Antibody mutations at the surface of a C-deglycosylation enzyme

The target is the beta subunit of a C-deglycosylation enzyme from the Terrabacteria group, or possibly one domain of that subunit. The binder, an antibody Fv, meets it at a site formed mostly by loops and short helical segments.

Target sequence: MFDKYIVVEDSLKRVPGGVQFGVRLPYYRGLGLSMVETMDVTVDGERVPEENLTVTLGDRTVPFARRDDETDTIWNFGEIATVTARLPHELGPGEHQVGVNFGLRISYFPVPMVGQDAKTLKLVD

Starting antibody: VH: QITLKESGPTLVKPTQTLTLTCTFSGFSLSTSGVGVSWIRQPPGKALEWLASIYASGRKKNNPSLKSRLTVTKDTSKNQVVLTMTNMDPVDTATYYCARLWRSGDGHSALDVWGQGTLVTVSS VL: DIQMTQSPSSLSTSVGDRVTITCRASQGIYSSLAWYQQKPGKAPKLLIYAASNLQSGVASRFSGSGSGTDFTFTISSLQPEDVATYFCQQSTNGIFTFGQGTKLEIK

Computed backbone of the complex, before any changes:
Amino acid sequence: MFDKYIVVEDSLKRVPGGVQFGVRLPYYRGLGLSMVETMDVTVDGERVPEENLTVTLGDRTVPFARRDDETDTIWNFGEIATVTARLPHELGPGEHQVGVNFGLRISYFPVPMVGQDAKTLKLVD
Amino acid sequence: QITLKESGPTLVKPTQTLTLTCTFSGFSLSTSGVGVSWIRQPPGKALEWLASIYASGRKKNNPSLKSRLTVTKDTSKNQVVLTMTNMDPVDTATYYCARLWRSGDGHSALDVWGQGTLVTVSS
Amino acid sequence: DIQMTQSPSSLSTSVGDRVTITCRASQGIYSSLAWYQQKPGKAPKLLIYAASNLQSGVASRFSGSGSGTDFTFTISSLQPEDVATYFCQQSTNGIFTFGQGTKLEIK
Repeated sequence: MFDKYIVVEDSLKRVPGGVQFGVRLPYYRGLGLSMVETMDVTVDGERVPEENLTVTLGDRTVPFARRDDETDTIWNFGEIATVTARLPHELGPGEHQVGVNFGLRISYFPVPMVGQDAKTLKLVD
Repeated sequence: QITLKESGPTLVKPTQTLTLTCTFSGFSLSTSGVGVSWIRQPPGKALEWLASIYASGRKKNNPSLKSRLTVTKDTSKNQVVLTMTNMDPVDTATYYCARLWRSGDGHSALDVWGQGTLVTVSS
Repeated sequence: DIQMTQSPSSLSTSVGDRVTITCRASQGIYSSLAWYQQKPGKAPKLLIYAASNLQSGVASRFSGSGSGTDFTFTISSLQPEDVATYFCQQSTNGIFTFGQGTKLEIK
């Protein structure tokens, strides 16, 4: 079970307009970014719309809402994606809860494979 | 020039299944960044989005209706088909299909609409 | 489910006047908002996307602003051909919700 590794510990950073943190897929093989059906991000219990998420894999940065266009972008097993979330308000210093719920389209599965994790992380400037 | 046109029955009895076809030209669902959405408007009332299908095959259904809706595409025919089960008189509306377009940042809009087709649900 | 509330529901004003219509989202939608014009018997026409971007071929007297929950649509100088119903629409997470509409008439 890989769910507990989804949200990367000690990865929450303040960036202009929001926050950034590390994310792993809860799946033991590589998966095309376009096969991520959902990646529901919450910060302190508030959902961040997909239009306000970007995903960085290696040197490739993609608006998450445009993931369908990324036919050649592979999220490998163990690879940490950097997720940047634009937020409507600046977060205060200290600890914040970061949650991720995945739905993954796996070619031989009749429904998306789900995985979820949430951690309390210290916000670093 | 981009055009879309809705076709299908104009009268449906309660409990029947509605099937509508959107036939479009001037764009293809083989092109990234686009899709087709279905929207309805009861007479004199607000627009209600029903479902979307993207070039990739990704689908989104209105959560309040999702068990009733199926959307499929045939890229070679430039067609998208909406199926809506268990029709009721409250479903009487003009049904539109529209091109779903996404900006570079991923924000969606419905930039070209069909003329719409009135579907009446009555015994 | 994100609800969109438009204000006013109807508006009557004179040619040349500035028109302002507002939309409020029940929760934050950042800038994922569009504005449409619908004339009687016609399909809607997209005017503004992503809160403030003017669609190609749309007259420059139309504009949009706002972010988060509060959005404004403006016609800088009303023309006779602008008589229509105007709708806002949020598009967060690919789920679309329309406002109830604002009917604009000329005195």

Numbering runs sequentially along each chain shown and follows no antibody scheme. The heavy chain faces a charged stretch of the target, from A65 through R66, R67 and D68 to D69. The light chain faces target loops where nonpolar P49, L87 and P88 lie beside polar E50, E51 and N52.

All structures and outcomes here come from computation, and none is measured by experiment. Each variant is made from the running best, initially the starting antibody, and compared with it.

1. Heavy R58→E reverses a charge in CDR-H2. The arginine forms salt bridges with target E37 and D68 and a hydrogen bond to the backbone of S34, while lying near the similarly charged R67. With this mutation, the binder may well bind far less avidly, the model predicts. No reliable pose emerges for the variant. A likely reason is that glutamate gives up the arginine's bonds and brings a negative charge close to two carboxylates. The arginine is kept.

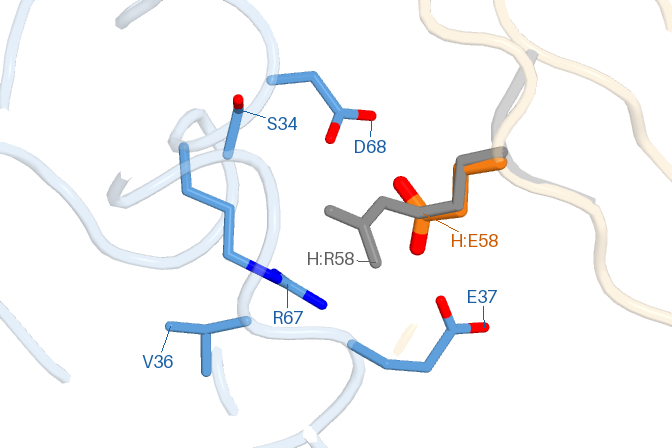
Heavy R58→E overlaid on the earlier pose, with the old side chain in gray, the new one in orange, and target S34, E37, R67 and D68 in blue. These views use one predicted model apiece and draw its polar contacts as dashes; only those that persist from model to model count as bonds in the text.

2. Heavy S56→H + heavy G106→Y replaces two small residues with rings. The serine, in CDR-H2, rests against target D68 and hydrogen-bonds to it, while the glycine, in CDR-H3, only grazes target E51, A65 and R66. Given this pair, the model would expect greatly diminished binding. The new side chains cannot be placed with confidence. Either ring might crowd the interface, and histidine may miss the serine's hydrogen bond, but the effects cannot be separated. Neither mutation is retained.

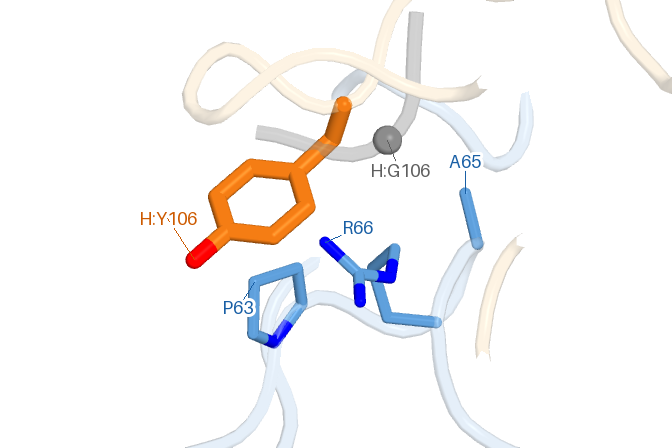
Heavy G106→Y overlaid on the earlier pose, with target P63, A65 and R66.

3. Light S32→N + light N93→S lengthens one polar side chain and shortens another. The serine, in CDR-L1, has only marginal contact with target E51. The asparagine, in CDR-L3, hydrogen-bonds to the backbone of target E50 and uses its own backbone to bond with E51. The pair is predicted to weaken binding, and the resulting pose is uncertain. Serine may be too short to reach the E50 backbone, although the CDR-L1 mutation could also be responsible. The running best stands.

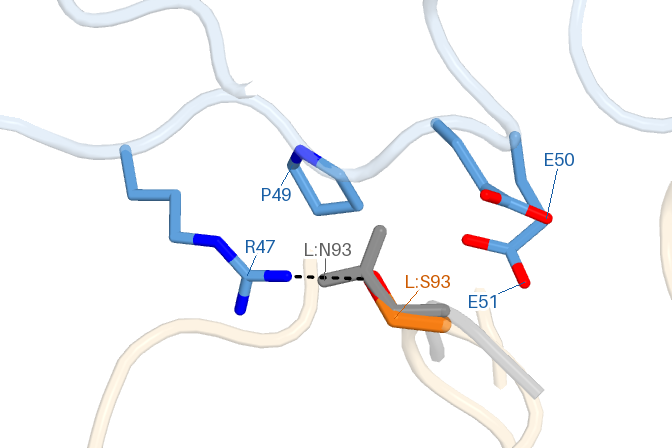
Light N93→S beside target R47, P49, E50 and E51.

4. Light Y30→K replaces a CDR-L1 tyrosine that lies against target P49, N52, L87 and P88. As for this variant, it is modelled as binding much more loosely than the running best, and it has no dependable pose. Prolines and leucine offer a nonpolar surface well suited to an aromatic ring, and a flexible, charged lysine probably covers that surface poorly. The tyrosine stays.

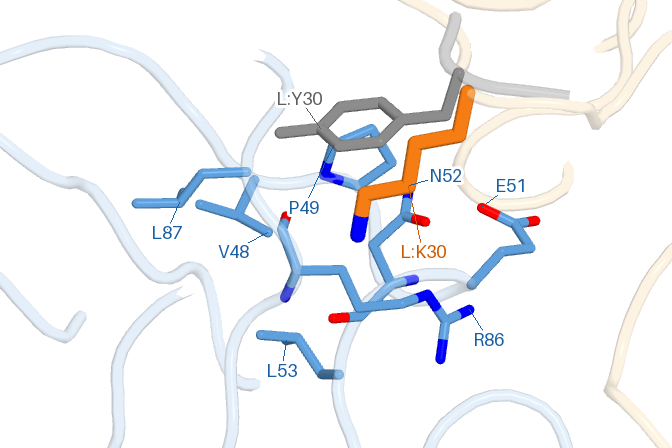
Light Y30→K overlaid on the earlier pose, with target P49, N52, R86 and L87.

5. Light Y30→Q puts a neutral amide in place of the same ring over target P49, N52, L87 and P88. With glutamine here, the binder is expected to bind far less avidly. Again the model settles on no clear arrangement. Since neutral glutamine and charged lysine both fare badly, losing the tyrosine's fit is a likelier cause than charge alone. The mutation is set aside.

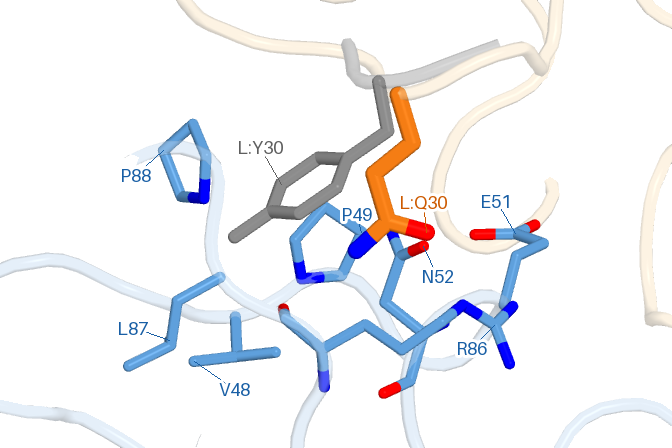
Light Y30→Q overlaid on the earlier pose, with target P49, N52, L87 and P88.

6. Heavy G106→L + light T92→K alters the third CDR of each chain. The glycine skims target E51, A65 and R66, and the threonine sits against target P49. Given these mutations, the model would expect sharply reduced binding, and the new contacts remain unresolved. Lysine may suit the proline less well than compact threonine does. Leucine, like the earlier tyrosine, may disturb a loop that needs a small, flexible residue, but neither replacement of heavy G106 is tested alone. Both mutations are dropped.

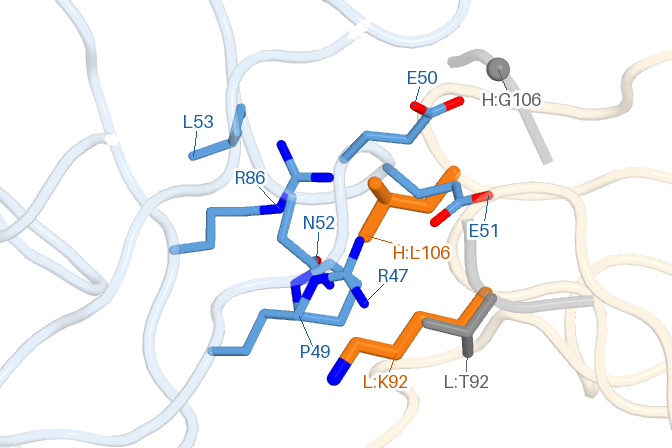
Heavy G106→L + light T92→K overlaid on the earlier pose, with target R47, P49, E50 and E51.

7. Heavy S56→K + heavy H107→L replaces the serine that bonds to target D68 and a CDR-H3 histidine that brushes target E51. Together the mutations weaken computed binding, and no trustworthy pose results. Lysine could in principle pair with the aspartate, but its long chain may fit badly where serine makes a close hydrogen bond. The leucine's share of the loss is unknown. The starting antibody remains the running best.

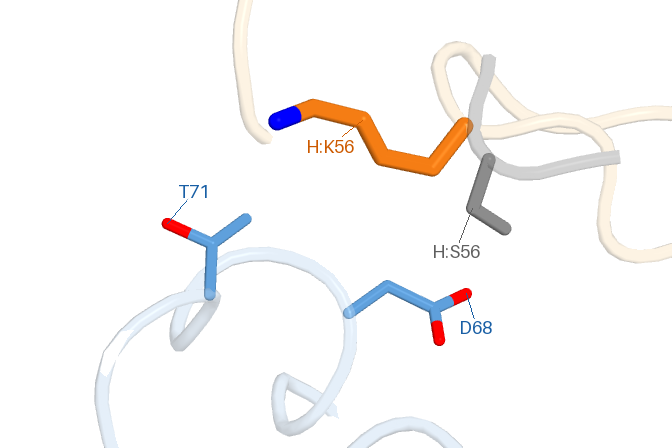
Heavy S56→K beside target D68 and T71.

8. Heavy R102→I removes a charge from CDR-H3. The arginine forms a salt bridge with target D69 and a hydrogen bond to the backbone of A65, and it lies against the positively charged R66. In this case, the variant is predicted to bind more tightly, and it becomes the running best. Isoleucine nestles against target A65 and R66, and its backbone hydrogen-bonds to R66. Elsewhere, heavy Y54 gains contact with target D68, and light S32 gains a hydrogen bond to target E51. Heavy R58 now leans on target R67 and loses its bonds to S34 and E37. Relief of the repulsion between two arginines, together with nonpolar packing, plausibly outweighs the lost polar bonds.

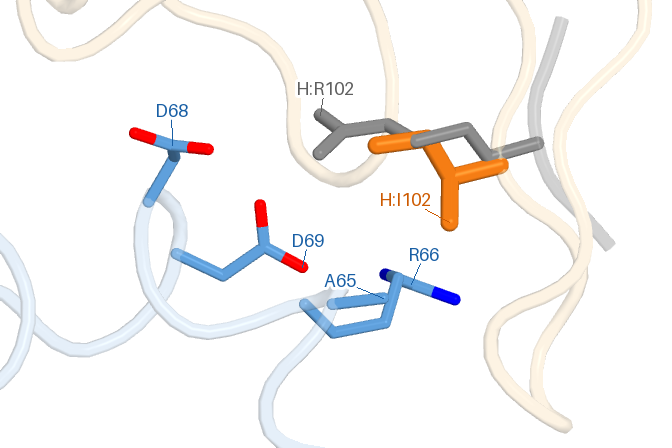
Heavy R102→I beside target A65, R66, D68 and D69.

9. Heavy R58→K keeps the charge but changes the group that carries it. In the running best, the arginine touches target E37, R67 and D68 and retains its salt bridge with D68. With lysine, the binder may well bind much less avidly, according to the model, which finds no convincing pose. Positive charge alone appears insufficient. The flat guanidinium group of arginine offers a packing surface and a spread of hydrogen-bond donors that lysine probably cannot match. The mutation is not kept.

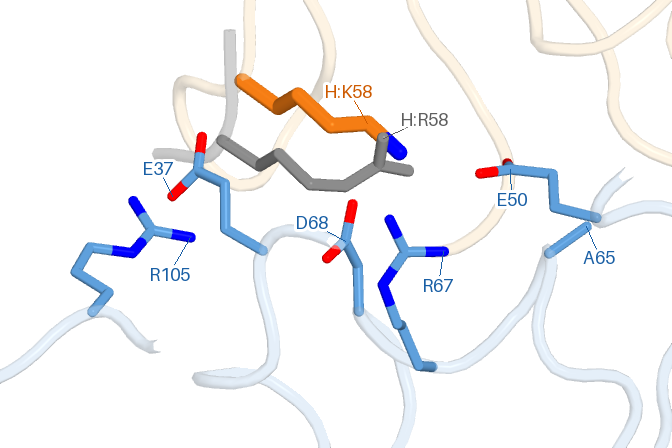
Heavy R58→K beside target E37, R67, D68 and R105.

10. Heavy R58→L places a nonpolar residue where arginine meets target E37, R67 and D68. Given leucine, the model would expect severely diminished binding. The new contacts cannot be assigned. Leucine removes the like charge near target R67, but it also forfeits the salt bridge with D68. Taken together, the three replacements suggest that this position depends on the reach, shape and charge of arginine in combination. The running best is unchanged.

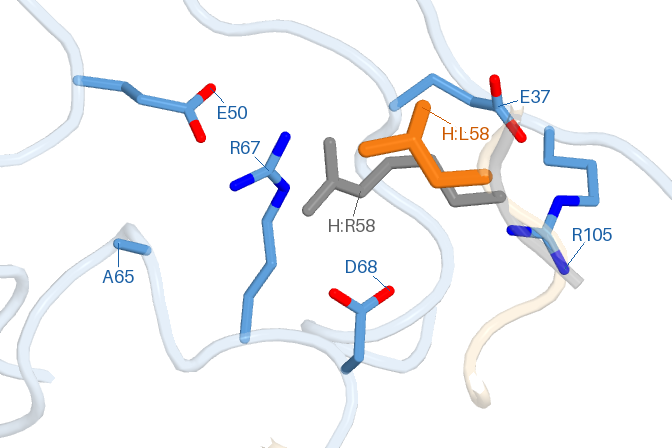
Heavy R58→L overlaid on the earlier pose, with target E37, R67, D68 and R105.

11. Heavy S56→Y + light Y30→W enlarges a contact residue on each chain. The serine now hydrogen-bonds to target D68 and R105. The tyrosine covers target P49, N52, L87 and P88 and bonds to the backbone of R86. The pair is predicted to weaken binding greatly, leaving the pose in doubt. Tryptophan is aromatic but differs in shape and lacks the hydroxyl, while a ring at heavy position 56 may be too bulky. Either could explain the loss, and neither is carried forward.

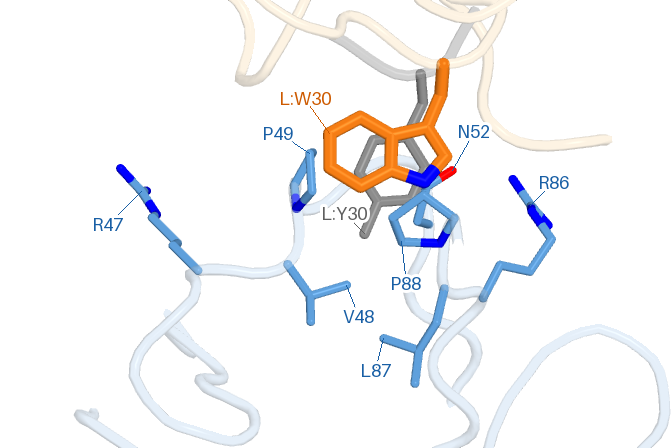
Light Y30→W beside target P49, N52, R86, L87 and P88.

12. Light N93→R introduces a positive charge near two target glutamates. The asparagine contacts target R47 and P49 and makes its hydrogen bonds to E51 and the backbone of E50. As for the arginine variant, it is expected to bind far more loosely. Its placement is unresolved. The neighboring acids apparently do not compensate for losing a short amide that fits the target backbone, and target R47 may add repulsion. The asparagine stays.

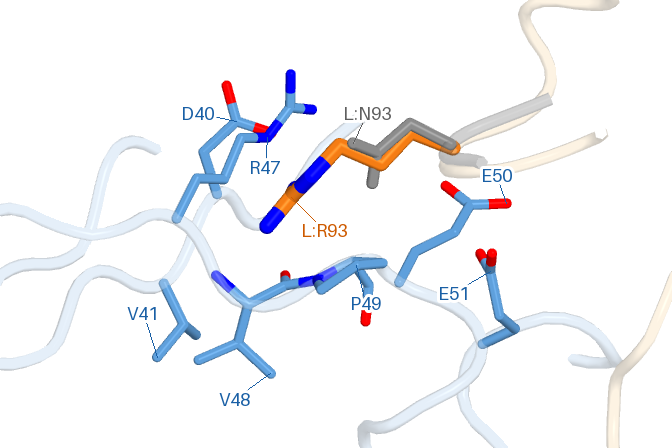
Light N93→R overlaid on the earlier pose, with target R47, P49, E50 and E51.

13. Heavy G104→V + heavy H107→I puts two beta-branched residues into CDR-H3. The glycine lies at the fringe of target P63 and R66, and the histidine only just reaches target E51. With this pair, the binder may well bind more avidly, the model predicts, and both mutations enter the running best. Valine keeps the same faint contacts, isoleucine makes no consistent contact with the target, and light Y30 gains packing against target R86. These contacts do not readily explain the gain. The branched residues may steady the loop, but neither can be credited individually.

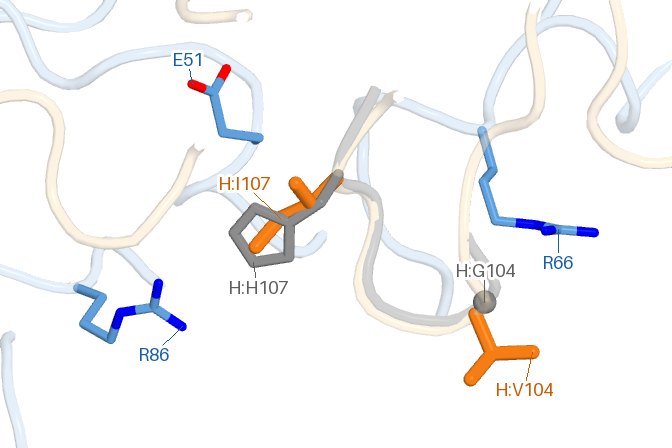
Heavy G104→V + heavy H107→I with target E51, R66 and R86.

14. Light N93→H exchanges the amide for an imidazole ring. The asparagine rests on target P49 and still bonds to E51 and the backbone of E50. Given histidine, the model would expect much poorer binding, and it offers no firm pose. Histidine can form hydrogen bonds, but with a different geometry and greater bulk. Alongside the serine and arginine variants, this suggests a need for the particular size and shape of asparagine. The mutation is discarded.

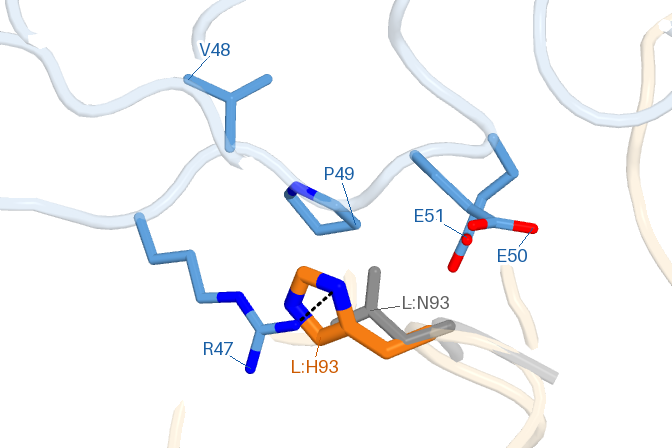
Light N93→H beside target R47, P49, E50 and E51.

15. Heavy A55→R lengthens a CDR-H2 residue that has no persistent contact with the target. The mutation strengthens predicted binding and joins the running best. The arginine lies along target D68 and D69 and forms a salt bridge with D69. It probably helps by reaching an acidic patch that alanine cannot. Target D69 thus regains the kind of partner it lost with heavy R102→I, this time with no evident like-charge contact with target R66.

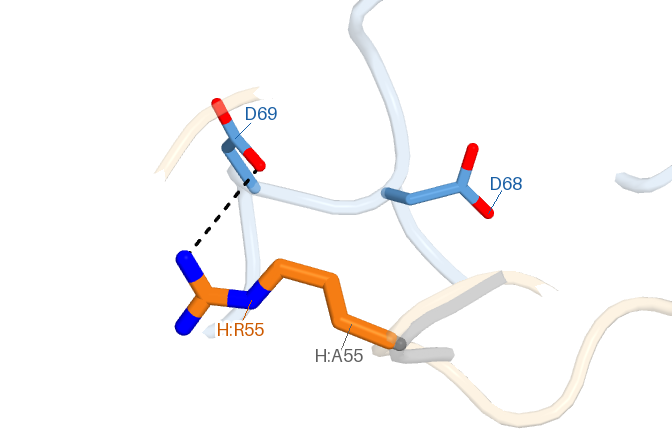
Heavy A55→R beside target D68 and D69.

16. Light G94→H adds a side chain to a CDR-L3 glycine whose backbone hydrogen-bonds to target E51. As for this mutation, computed binding is far looser than that of the running best. The histidine touches target E50 and hydrogen-bonds to it, and heavy I107 gains contact with target E51, but the backbone bond from light position 94 disappears. That bond, or a loop shape that glycine permits, may matter more than the added contacts. The glycine is retained.

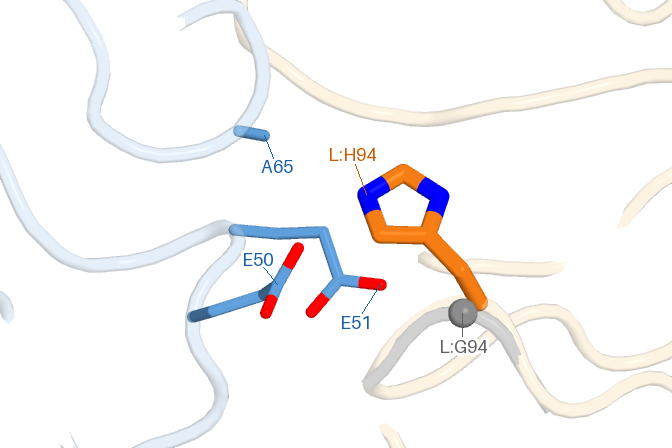
Light G94→H beside target E50, E51 and A65.

The best design overall is variant 15, which carries heavy A55→R + heavy R102→I + heavy G104→V + heavy H107→I and an unchanged light chain. Its interface is modelled with confidence, and its predicted binding is far better than that of the starting antibody.

Final antibody: VH: QITLKESGPTLVKPTQTLTLTCTFSGFSLSTSGVGVSWIRQPPGKALEWLASIYRSGRKKNNPSLKSRLTVTKDTSKNQVVLTMTNMDPVDTATYYCARLWISVDGISALDVWGQGTLVTVSS VL: DIQMTQSPSSLSTSVGDRVTITCRASQGIYSSLAWYQQKPGKAPKLLIYAASNLQSGVASRFSGSGSGTDFTFTISSLQPEDVATYFCQQSTNGIFTFGQGTKLEIK

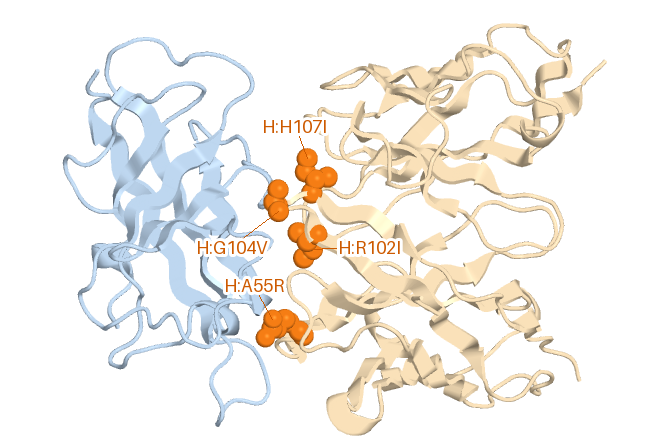
The whole final complex, with the target in pale blue, the binder in pale orange, and the side chains that differ from the start as orange spheres.

On the heavy chain, the predictions favor polar and positive partners around target D68 and D69. Arginines at heavy positions 55 and 58 supply the salt bridges, small heavy S56 bonds to target D68 and R105, and heavy Y54 adds packing. Heavy S32 and the backbone of heavy G33 also bond to target D69. Beside target A65 and R66, the preference at heavy position 102 is for nonpolar isoleucine over arginine. Heavy V104 and I107 are favored as a pair, despite having little direct contact.

On the light chain, the predictions favor tyrosine at position 30 over the target's P49, L87 and P88 patch. They also favor compact light T92, N93 and G94 along target P49 to E51, where the hydrogen bonds involve backbone atoms. They argue against replacing heavy R58, light Y30 or light N93, even with similar residues, and against adding bulk at light G94. Larger residues at heavy S56, heavy G106 and light T92 also seem best avoided, though that evidence comes only from paired mutations.